User: What is the target, and where does the binder sit on it?
Target sequence: MSSELKIYFAGSMRGGRNDIDIYYKIIENLKQYGQVLTEFVGDKTVDCEVAPVLDEISIHDRDVSMLEKCNCVIAEVTQPSLGVGYEIGRAVAMKKPVFCLYRPQQGKLLSAMIRGADNGSTFKVTDYNDVSEVPELLKDYLHLLNSL
Starting binder: GLTKEEKISILRFAISENERELEYAKAAKADAKEAGDKAAYQYWKDDIPELRSNLEQLRDYLEEVLASN

Structure prediction before any mutation:
Amino acid sequence: MSSELKIYFAGSMRGGRNDIDIYYKIIENLKQYGQVLTEFVGDKTVDCEVAPVLDEISIHDRDVSMLEKCNCVIAEVTQPSLGVGYEIGRAVAMKKPVFCLYRPQQGKLLSAMIRGADNGSTFKVTDYNDVSEVPELLKDYLHLLNSL
Amino acid sequence: GLTKEEKISILRFAISENERELEYAKAAKADAKEAGDKAAYQYWKDDIPELRSNLEQLRDYLEEVLASN
């Protein structure tokens, strides 16, 4: 039996309903390609079981373990988040492919630390305006990964 | 696709994180006022309405998901 692709999804929880709805659609799309690992679905819906109350060290170590196990990282980087930035940084250090999705915001810029990491292959940043674009963008990225 | 339980888990996580941020923002505003730090006070005062608006949106969304089949 072929091994299943493991995809780590990172998204900021700082936003509102629209951001959550976008994350739902991204996660639904990613499930077509493999197992989706995320910090926010670590209870009943992910293969690992966690205690009802975890200290910060345990939460951190579990999330880093998921990054270590993953084949690639998909990050929605529109809303700023130190946690998402840290996860991306750790993924790069682990030499994991990273694909960032960004919705341009009037009067705001994506951090140069993220946008400047784009090398067209193992780290990509793609701007989008509407969530309907995301399925094709993910398809293109995952085909790129297969060629690496 | 996403199950009802997965949607609820994501929303509960988002709500919890925004509640923590709102609590910190309120405390930081009060601290800035006591210290006489007008710039910090204004920063937190401006942030709180956004956090409250996002929380209201997320809570309403959770009610919708809970009511769905």
């Amino acid at each position: 039996m072929s091994s299943e692709l493991k995809i780590y999804f990172a998204g900021s929880m700082r936003g509102g309903r629209n951001d959550i709805d976008i994350y739902y659609k991204i996660i639904e799309n990613l499930k077509q390609y493999g197992q989706v690992l995320t910090e926010f679905v670590g209870d009943k819906t992910v293969d690992c079981e966690v205690a009802p109350v975890l200290d910060e060290i345990s939460i951190h170590d579990r999330d880093v373990s998921m990054l270590e196990k993953c084949n690639c990282v998909i990050a929605e980087v529109t809303q700023p988040s130190l946690g998402v930035g840290y996860e991306i940084g750790r993924a790069v250090a682990m030499k994991k492919p990273v694909f960032c999705l960004y919705r341009p915001q009037q009067g705001k810029l994506l951090s140069a630390m993220i946008r400047g990491a784009d090398n067209g292959s193992t780290f990509k940043v793609t701007d989008y305006n509407d969530v309907s674009e995301v399925p094709e963008l993910l398809k293109d990225y995952l085909h790129l990964l297969n060629s690496l | 696709g996403l199950t009802k339980e997965e949607k609820i888990s994501i929303l509960r996580f988002a709500i919890s994180e925004n509640e923590r941020e709102l609590e910190y923002a309120k405390a930081a505003k009060a601290d800035a006022k006591e210290a006489g730090d007008k710039a910090a006070y204004q920063y937190w005062k401006d942030d709180i309405p956004e956090l409250r608006s996002n929380l209201e949106q997320l809570r309403d969304y959770l009610e919708e998901v809970l009511a769905s089949n």

Advisor: The target is a putative animal 2'-deoxynucleoside 5'-phosphate N-hydrolase 1. The site includes its loop from Ser12 to Gly16, a helix from Arg17 to Lys31, and a loop carrying Glu39, Phe40 and Val41. The 69-residue minibinder meets it mainly through two helices. All structures and outcomes here are computed predictions, with no experimental check.

Each candidate is compared with the parent sequence, the best design so far.

User: Are E17R, E21R and D47E favourable changes for binding?

Advisor: They are predicted to be neutral, so the parent sequence stays. On the binder's first helix, Arg17 adds a salt bridge to target Glu39, but Arg21 replaces an attraction to target Arg14 with a like charge. On the second, Glu47 keeps the bridge to Arg14. Gain and loss may cancel.

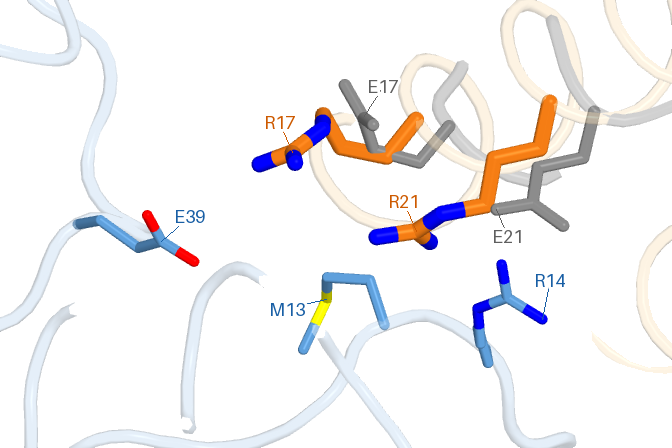
E17R and E21R near target Met13, Arg14 and Glu39, with old side chains gray, new ones orange and target residues blue. Only one of the repeated predictions is pictured each time, with dashes for its possible hydrogen bonds; the text goes by what most predictions agree on, which may be fewer bonds.

User: Do S9K, N18W and Y61K make the binder weaker?

Advisor: Yes, much weaker in the prediction, with no reliable placement on the target. In the parent sequence, Ser9 and Asn18 hydrogen-bond to the backbone of target Phe40 and Met13. Binder Tyr61 lies against target Arg17, Ile20 and Tyr24 and hydrogen-bonds to Asp21. Larger residues may not fit those backbone sites, and lysine lacks tyrosine's flat ring.

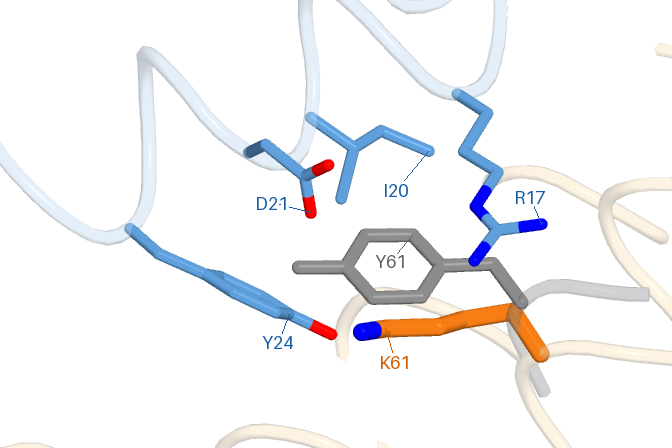
Y61K beside target Arg17, Ile20, Asp21 and Tyr24.

User: With F13M, N18Y and Y61E, would the complex be more or less stable?

Advisor: Far less stable, as modelled, and the binder's position becomes uncertain. Binder Asn18 and Tyr61 are replaced again, along with the Phe13 ring that rests on target Met13, Glu39 and Phe40. Any of these losses could matter.

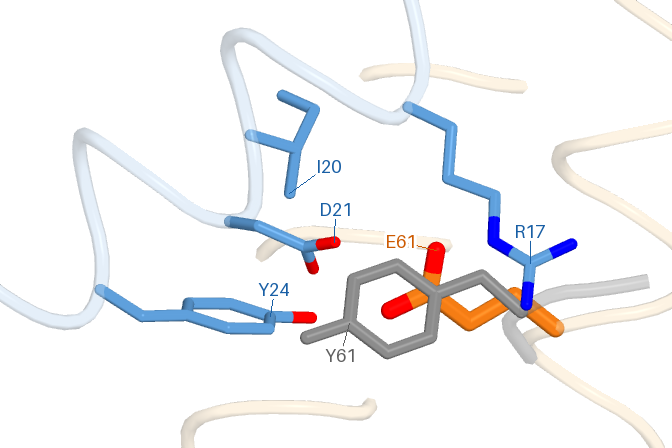
Y61E with target Arg17, Ile20, Asp21 and Tyr24.

User: Following K7R, N18I and L58M, how does the candidate compare with the parent sequence?

Advisor: It is predicted to bind worse. Binder Arg7 keeps lysine's contacts with target Tyr24, and Met58 adds target Arg17 to leucine's contacts. However, binder Ile18 only grazes target Met13, and its side chain cannot make asparagine's hydrogen bond. Some packing along the first helix also goes, which a new bridge from binder Arg20 to target Glu56 apparently cannot offset.

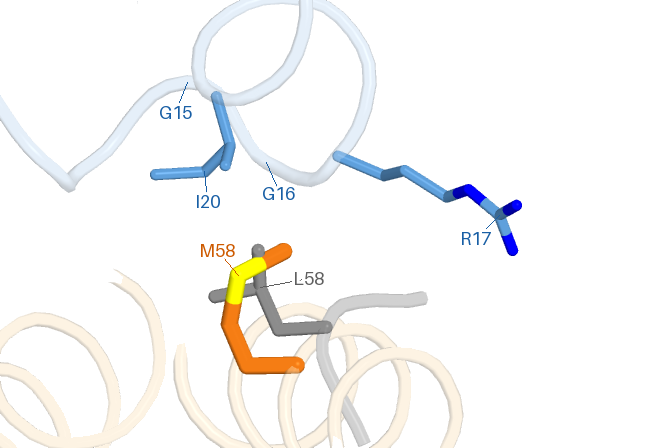
L58M near target Gly15, Gly16, Arg17 and Ile20.

User: Would Q57N, Y61F and E64M favour binding?

Advisor: No, the prediction is unfavourable, with no dependable binding arrangement. Binder Gln57 hydrogen-bonds to the backbone of target Arg17, and binder Glu64 pairs with its charge. The changes shorten the first, neutralize the second and remove the hydroxyl that reaches target Asp21, plausibly loosening the second helix.

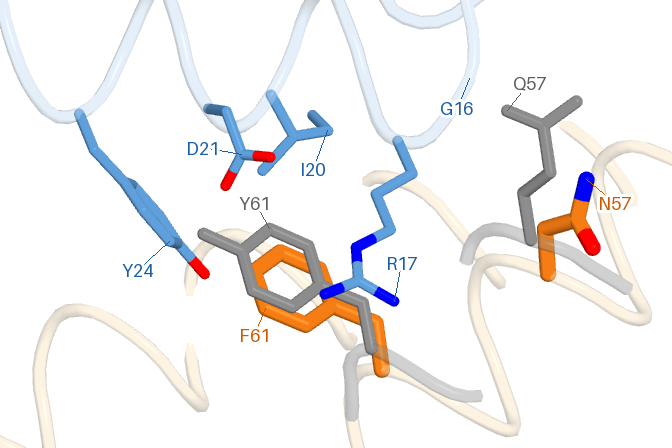
Y61F and Q57N by target Gly16, Arg17, Ile20, Asp21 and Tyr24.

User: Is the binder weaker with L2A, L11K and F13L?

Advisor: Yes, it is expected to be much weaker, and it finds no convincing position. Binder Leu2, in the opening loop, covers target Tyr24, Ile27 and Glu28, while binder Leu11 covers target Ile20 and Tyr24. Shrinking one, charging the other and removing the Phe13 ring probably costs too much hydrophobic contact.

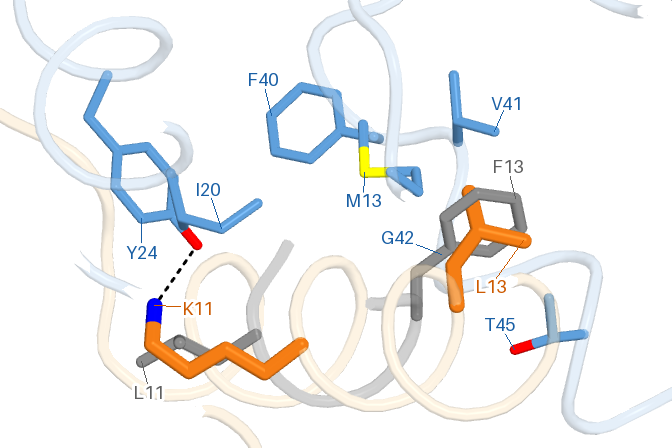
F13L and L11K near target Met13, Ile20, Tyr24 and Phe40.

User: How would E6L, F13L and E64H affect the stability of the complex?

Advisor: Predicted stability falls sharply, and the placement is unreliable. Besides the binder's Phe13 ring, this removes the charges with which its Glu6 and Glu64 pair with target Lys31 and Arg17. Those salt bridges may help secure the interface's edges.

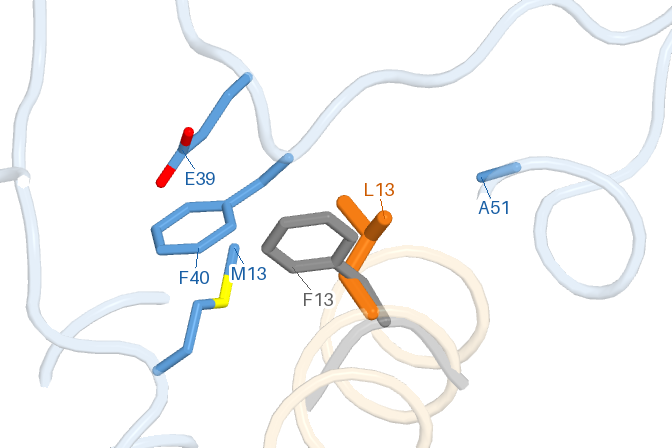
F13L beside target Met13, Glu39 and Phe40.

User: How does a candidate with E5F, E21I and Y61D compare?

Advisor: Its computed binding is worse. Binder Phe5 makes new contacts with target Val41, Gly42 and Lys44, but Ile21 touches target Arg14 without the former salt bridge. Binder Asp61 pairs with target Arg17 while giving up tyrosine's broad packing, and the hydrogen bonds from binder Lys7 and Ser9 disappear. The losses seem to outweigh the gains.

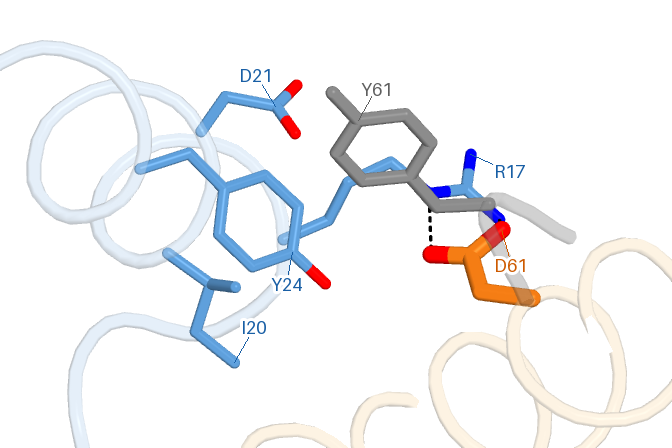
Y61D with target Arg17, Ile20, Asp21 and Tyr24.

User: Are F13Y, R20E and L58V favourable?

Advisor: Yes, they are predicted to be favourable, and this candidate becomes the parent sequence. Binder Tyr13 keeps the ring's packing and adds a hydrogen bond to target Glu39. Binder position 20 has no lasting contact before or after, and Val58 keeps target Gly16 but loses Ile20. The new hydrogen bond is a plausible cause, although it is not tested alone.

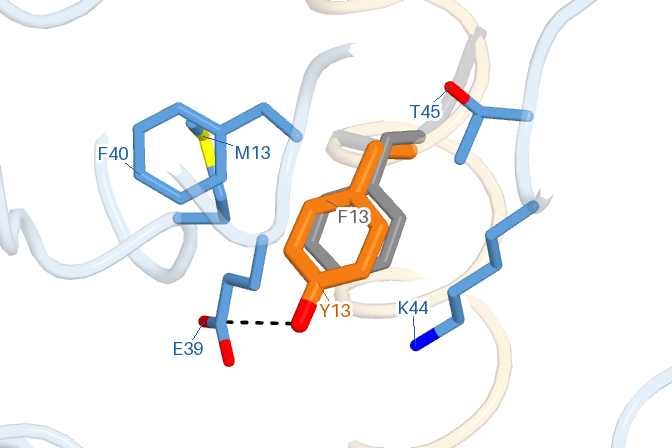
F13Y near target Met13, Glu39 and Phe40.

User: Do S9V, I10M and L11W weaken the binder?

Advisor: Yes, greatly, according to the prediction, which cannot place it with confidence. Binder Ile10 sits among target Ile20, Tyr24, Phe40 and Val41, with binder Leu11 also against Ile20. Methionine and tryptophan may fit this hydrophobic patch poorly, while valine lacks the hydroxyl that binder Ser9 offers the target backbone.

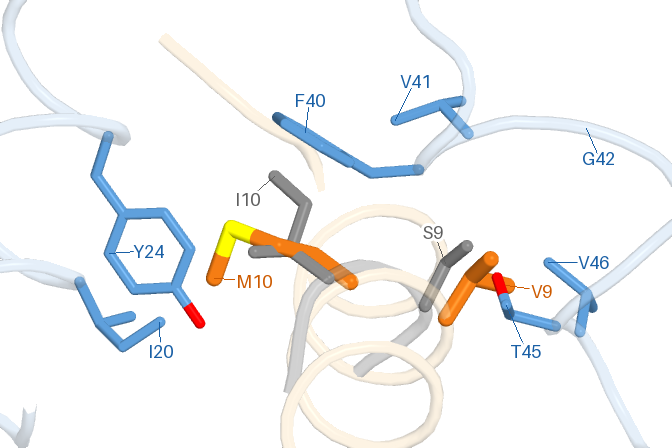
I10M and S9V, overlaid on the parent sequence's pose, near target Ile20, Tyr24, Phe40 and Val41.

User: Would S9L, I10F and A14T make the complex more or less stable?

Advisor: The modelled complex is much less stable. Binder Leu9 touches target Phe40 without serine's hydrogen bond. Binder Phe10 reaches target Met13 and Tyr23 but leaves Val41, and Thr14 touches target Met13 as alanine does. Binder Leu11 loses target Ile20, suggesting that the added bulk disturbs the helix's fit.

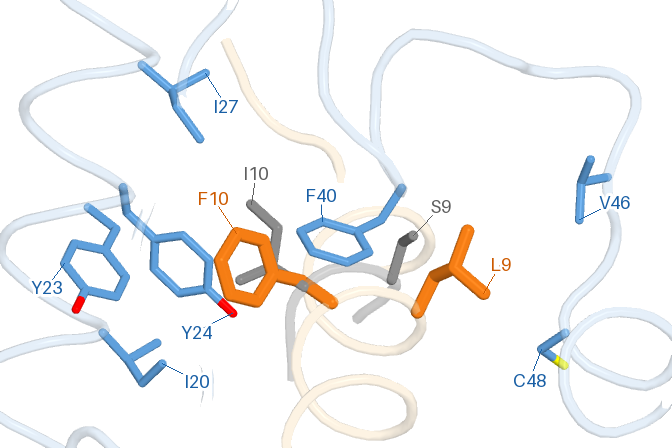
I10F and S9L among target Ile20, Tyr23, Tyr24 and Phe40.

User: After K7E, A14V and D47R, how does binding compare?

Advisor: It is predicted to be far worse, with no trustworthy pose. Binder Lys7 normally lies against target Tyr24, and Ala14 against target Met13, where valine may be too large. D47R also turns a salt-bridge partner of target Arg14 into a like charge.

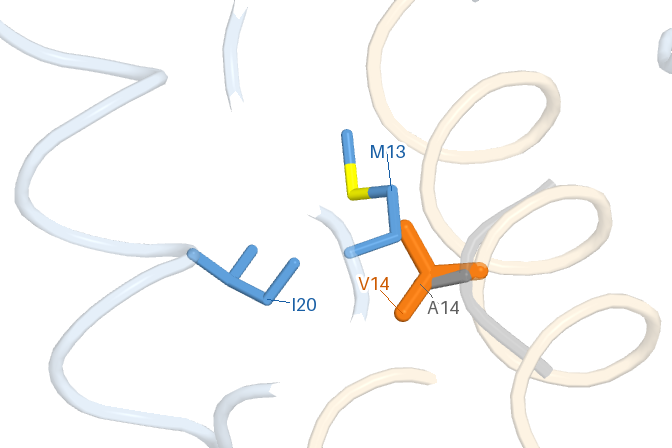
A14V, overlaid on the parent sequence's pose, beside target Met13 and Ile20.

User: Do V58L, Y61L and E64I favour binding?

Advisor: No, the computed effect is strongly unfavourable. Binder Leu58 regains target Ile20, but Leu61 keeps only target Arg17, losing Ile20, Asp21 and Tyr24. Binder Ile64 merely brushes Arg17 where glutamate forms a salt bridge. Hydrophobicity alone seems a poor substitute for the ring and polar contacts.

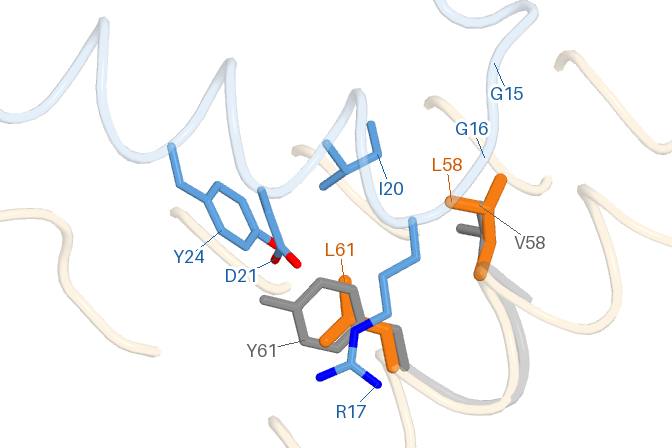
Y61L and V58L near target Gly16, Arg17, Ile20, Asp21 and Tyr24.

User: Do E21F, Y24E and D47W make the binder weaker?

Advisor: No, it is predicted to be much stronger, and all three changes enter the parent sequence. Binder positions 21 and 47 give up their salt bridges to target Arg14. Instead, Phe21 rests on target Arg14 and Pro80, and Trp47 on target Pro80 and Lys108.

Binder Glu24, replacing a tyrosine with no steady contact, now pairs with target Arg14, as does binder Glu17. Binder Asn18 and Asn54 gain hydrogen bonds to the backbone of target Gly15 and Gly16, though Asn54 and Leu51 lose contacts with Arg14. The likely benefit is a wider packed surface with the arginine's charge still satisfied.

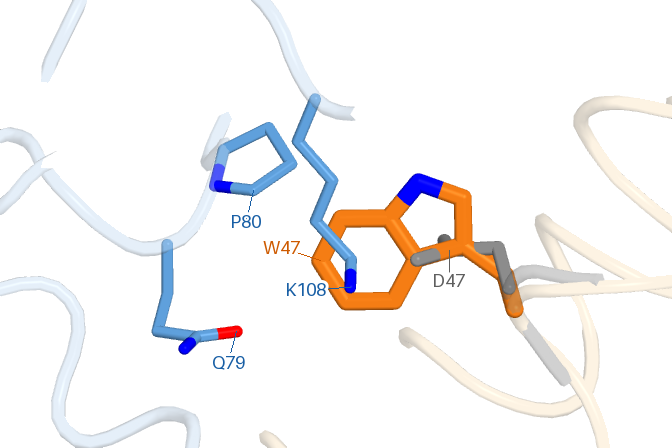
D47W near target Gln79, Pro80 and Lys108, with the old binder overlaid on the new pose.

User: With E17I, N18S and E24R, is the complex more or less stable?

Advisor: Much less stable in the prediction, and the binder's location is unclear. Both binder glutamates that pair with target Arg14 go, one becoming a like charge. Serine may also be too short to reach the backbone of target Met13 and Gly15 as binder Asn18 does.

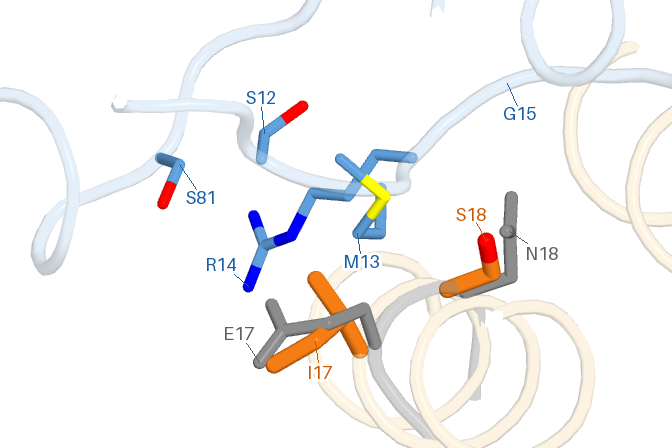
E17I and N18S, overlaid on the parent sequence's pose, by target Met13, Arg14 and Gly15.

User: How do L11F, E20Q and Y43Q compare with the parent sequence?

Advisor: Expected binding is far worse. Binder Phe11 still meets target Ile20, Gln20 still grazes target Arg14, and Gln43 loses only faint contact with target Gly107 to Leu109. These local differences explain little, but the whole binder shifts, detaching its Glu6 and Lys7 from target Lys31 and Tyr24. The bulkier residue at 11 may be responsible.

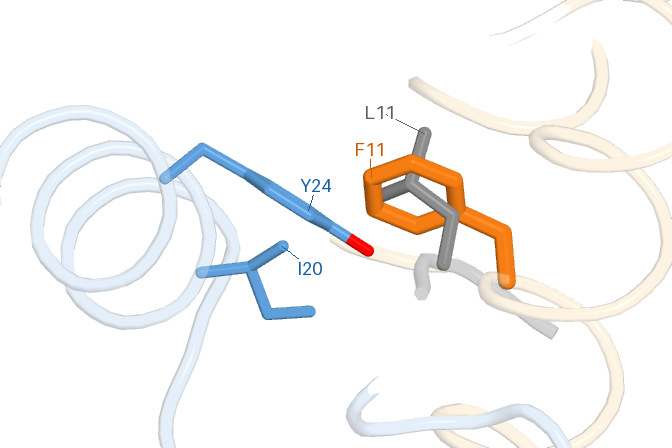
L11F beside target Ile20 and Tyr24.

User: Are N18V, E20K and F21W favourable changes?

Advisor: No, they are predicted to be very unfavourable. Binder Val18 loses asparagine's hydrogen bonds, Lys20 makes no stable contact, and Trp21 keeps target Arg14 but not Pro80. Binder Asn54 regains a hydrogen bond to target Arg14, yet both salt bridges to it vanish and binder Trp47 leaves Pro80. The arrangement around the arginine appears easily upset.

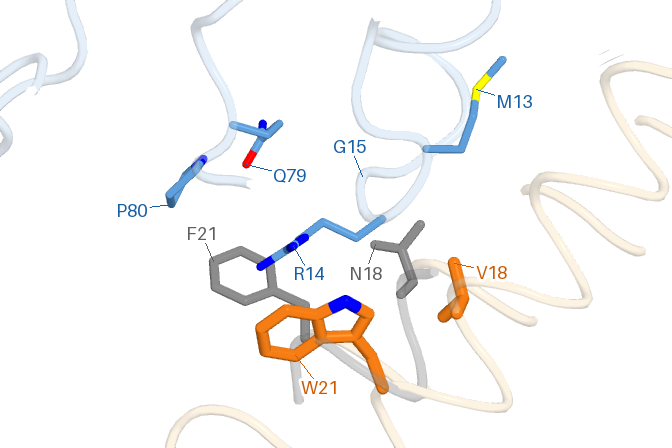
N18V and F21W near target Met13, Arg14, Gly15 and Pro80.

User: Is the binder weaker after E20Q, F21L and Q57D?

Advisor: Yes, far weaker as modelled. Binder Gln20 loses a marginal contact, and Asp57 touches target Arg17 without glutamine's hydrogen bond. Binder Leu21 misses target Pro80, Trp47 leaves Pro80 and Lys108, and Glu50 loses its bridge to target Lys108. Phenylalanine at 21 may help hold that whole region in place.

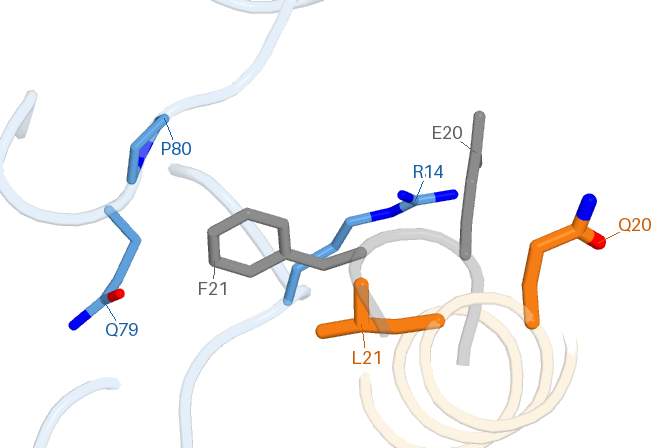
F21L and E20Q by target Arg14, Gln79 and Pro80.

User: Would Y13F, F21E and N54Q leave the complex more or less stable?

Advisor: Less stable, by the prediction. Binder Phe13 and Gln54 keep their packing but lose the hydrogen bonds to target Glu39 and Gly16. Binder Glu21 touches target Arg14 without a salt bridge and misses Pro80. Binder Trp47 again detaches, consistent with the rings at 21 and 47 working together.

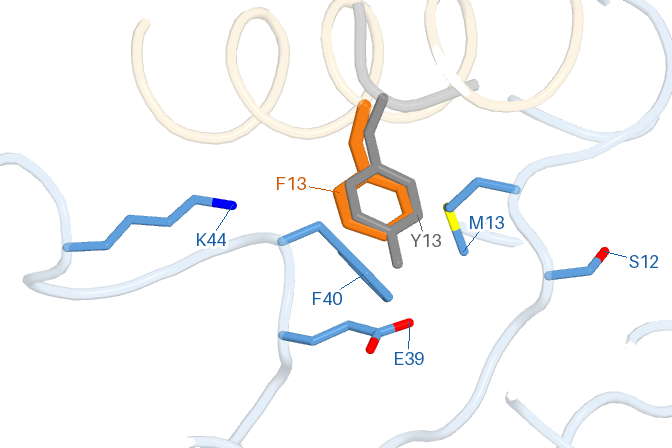
Y13F near target Met13, Glu39 and Phe40.

User: Which design is best overall?

Advisor: The one carrying F13Y, R20E, L58V, E21F, Y24E and D47W. It is predicted to bind far better than the starting binder, with a confidently modelled interface.
Final sequence: GLTKEEKISILRYAISENEEFLEEAKAAKADAKEAGDKAAYQYWKDWIPELRSNLEQVRDYLEEVLASN

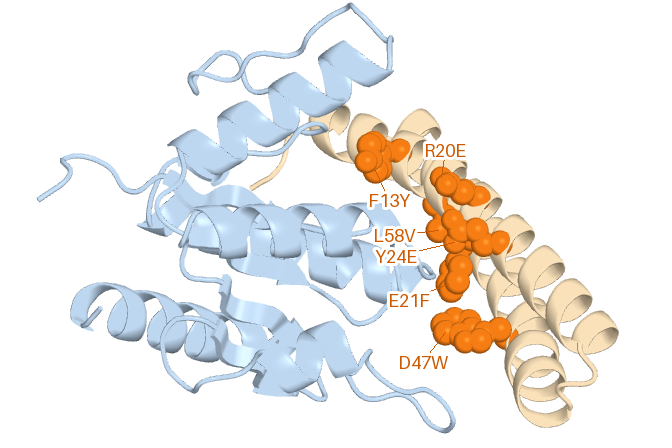
The final complex, with the target pale blue, the binder pale orange and side chains that differ from the start as orange spheres.

User: What does this target want from a binder?

Advisor: Changes always come in groups, so individual preferences are inferences. On the target's hydrophobic patch of Ile20, Tyr24, Phe40 and Val41, the predictions favour aliphatic binder residues: Leu2, Ile10 and Leu11. Against target Met13, they favour a small Ala14 and a Tyr13 whose hydroxyl reaches target Glu39.

Around target Arg14, Pro80 and Lys108, they favour binder Phe21 and Trp47 for packing, with Glu17, Glu24 and Glu50 supplying opposite charges. Binder Ser9, Asn18, Asn54 and Gln57 suit the exposed target backbone, where hydrogen bonds depend on side-chain length. Along the target's helix, binder Tyr61 provides both a ring and a hydroxyl for target Asp21, while Glu6 and Glu64 pair with target Lys31 and Arg17.

The predictions argue against adding bulk at binder positions 9, 10, 11 and 14, replacing Asn18 or Tyr61, exchanging Phe21 once Trp47 is present, or leaving target Arg14 without an acidic partner.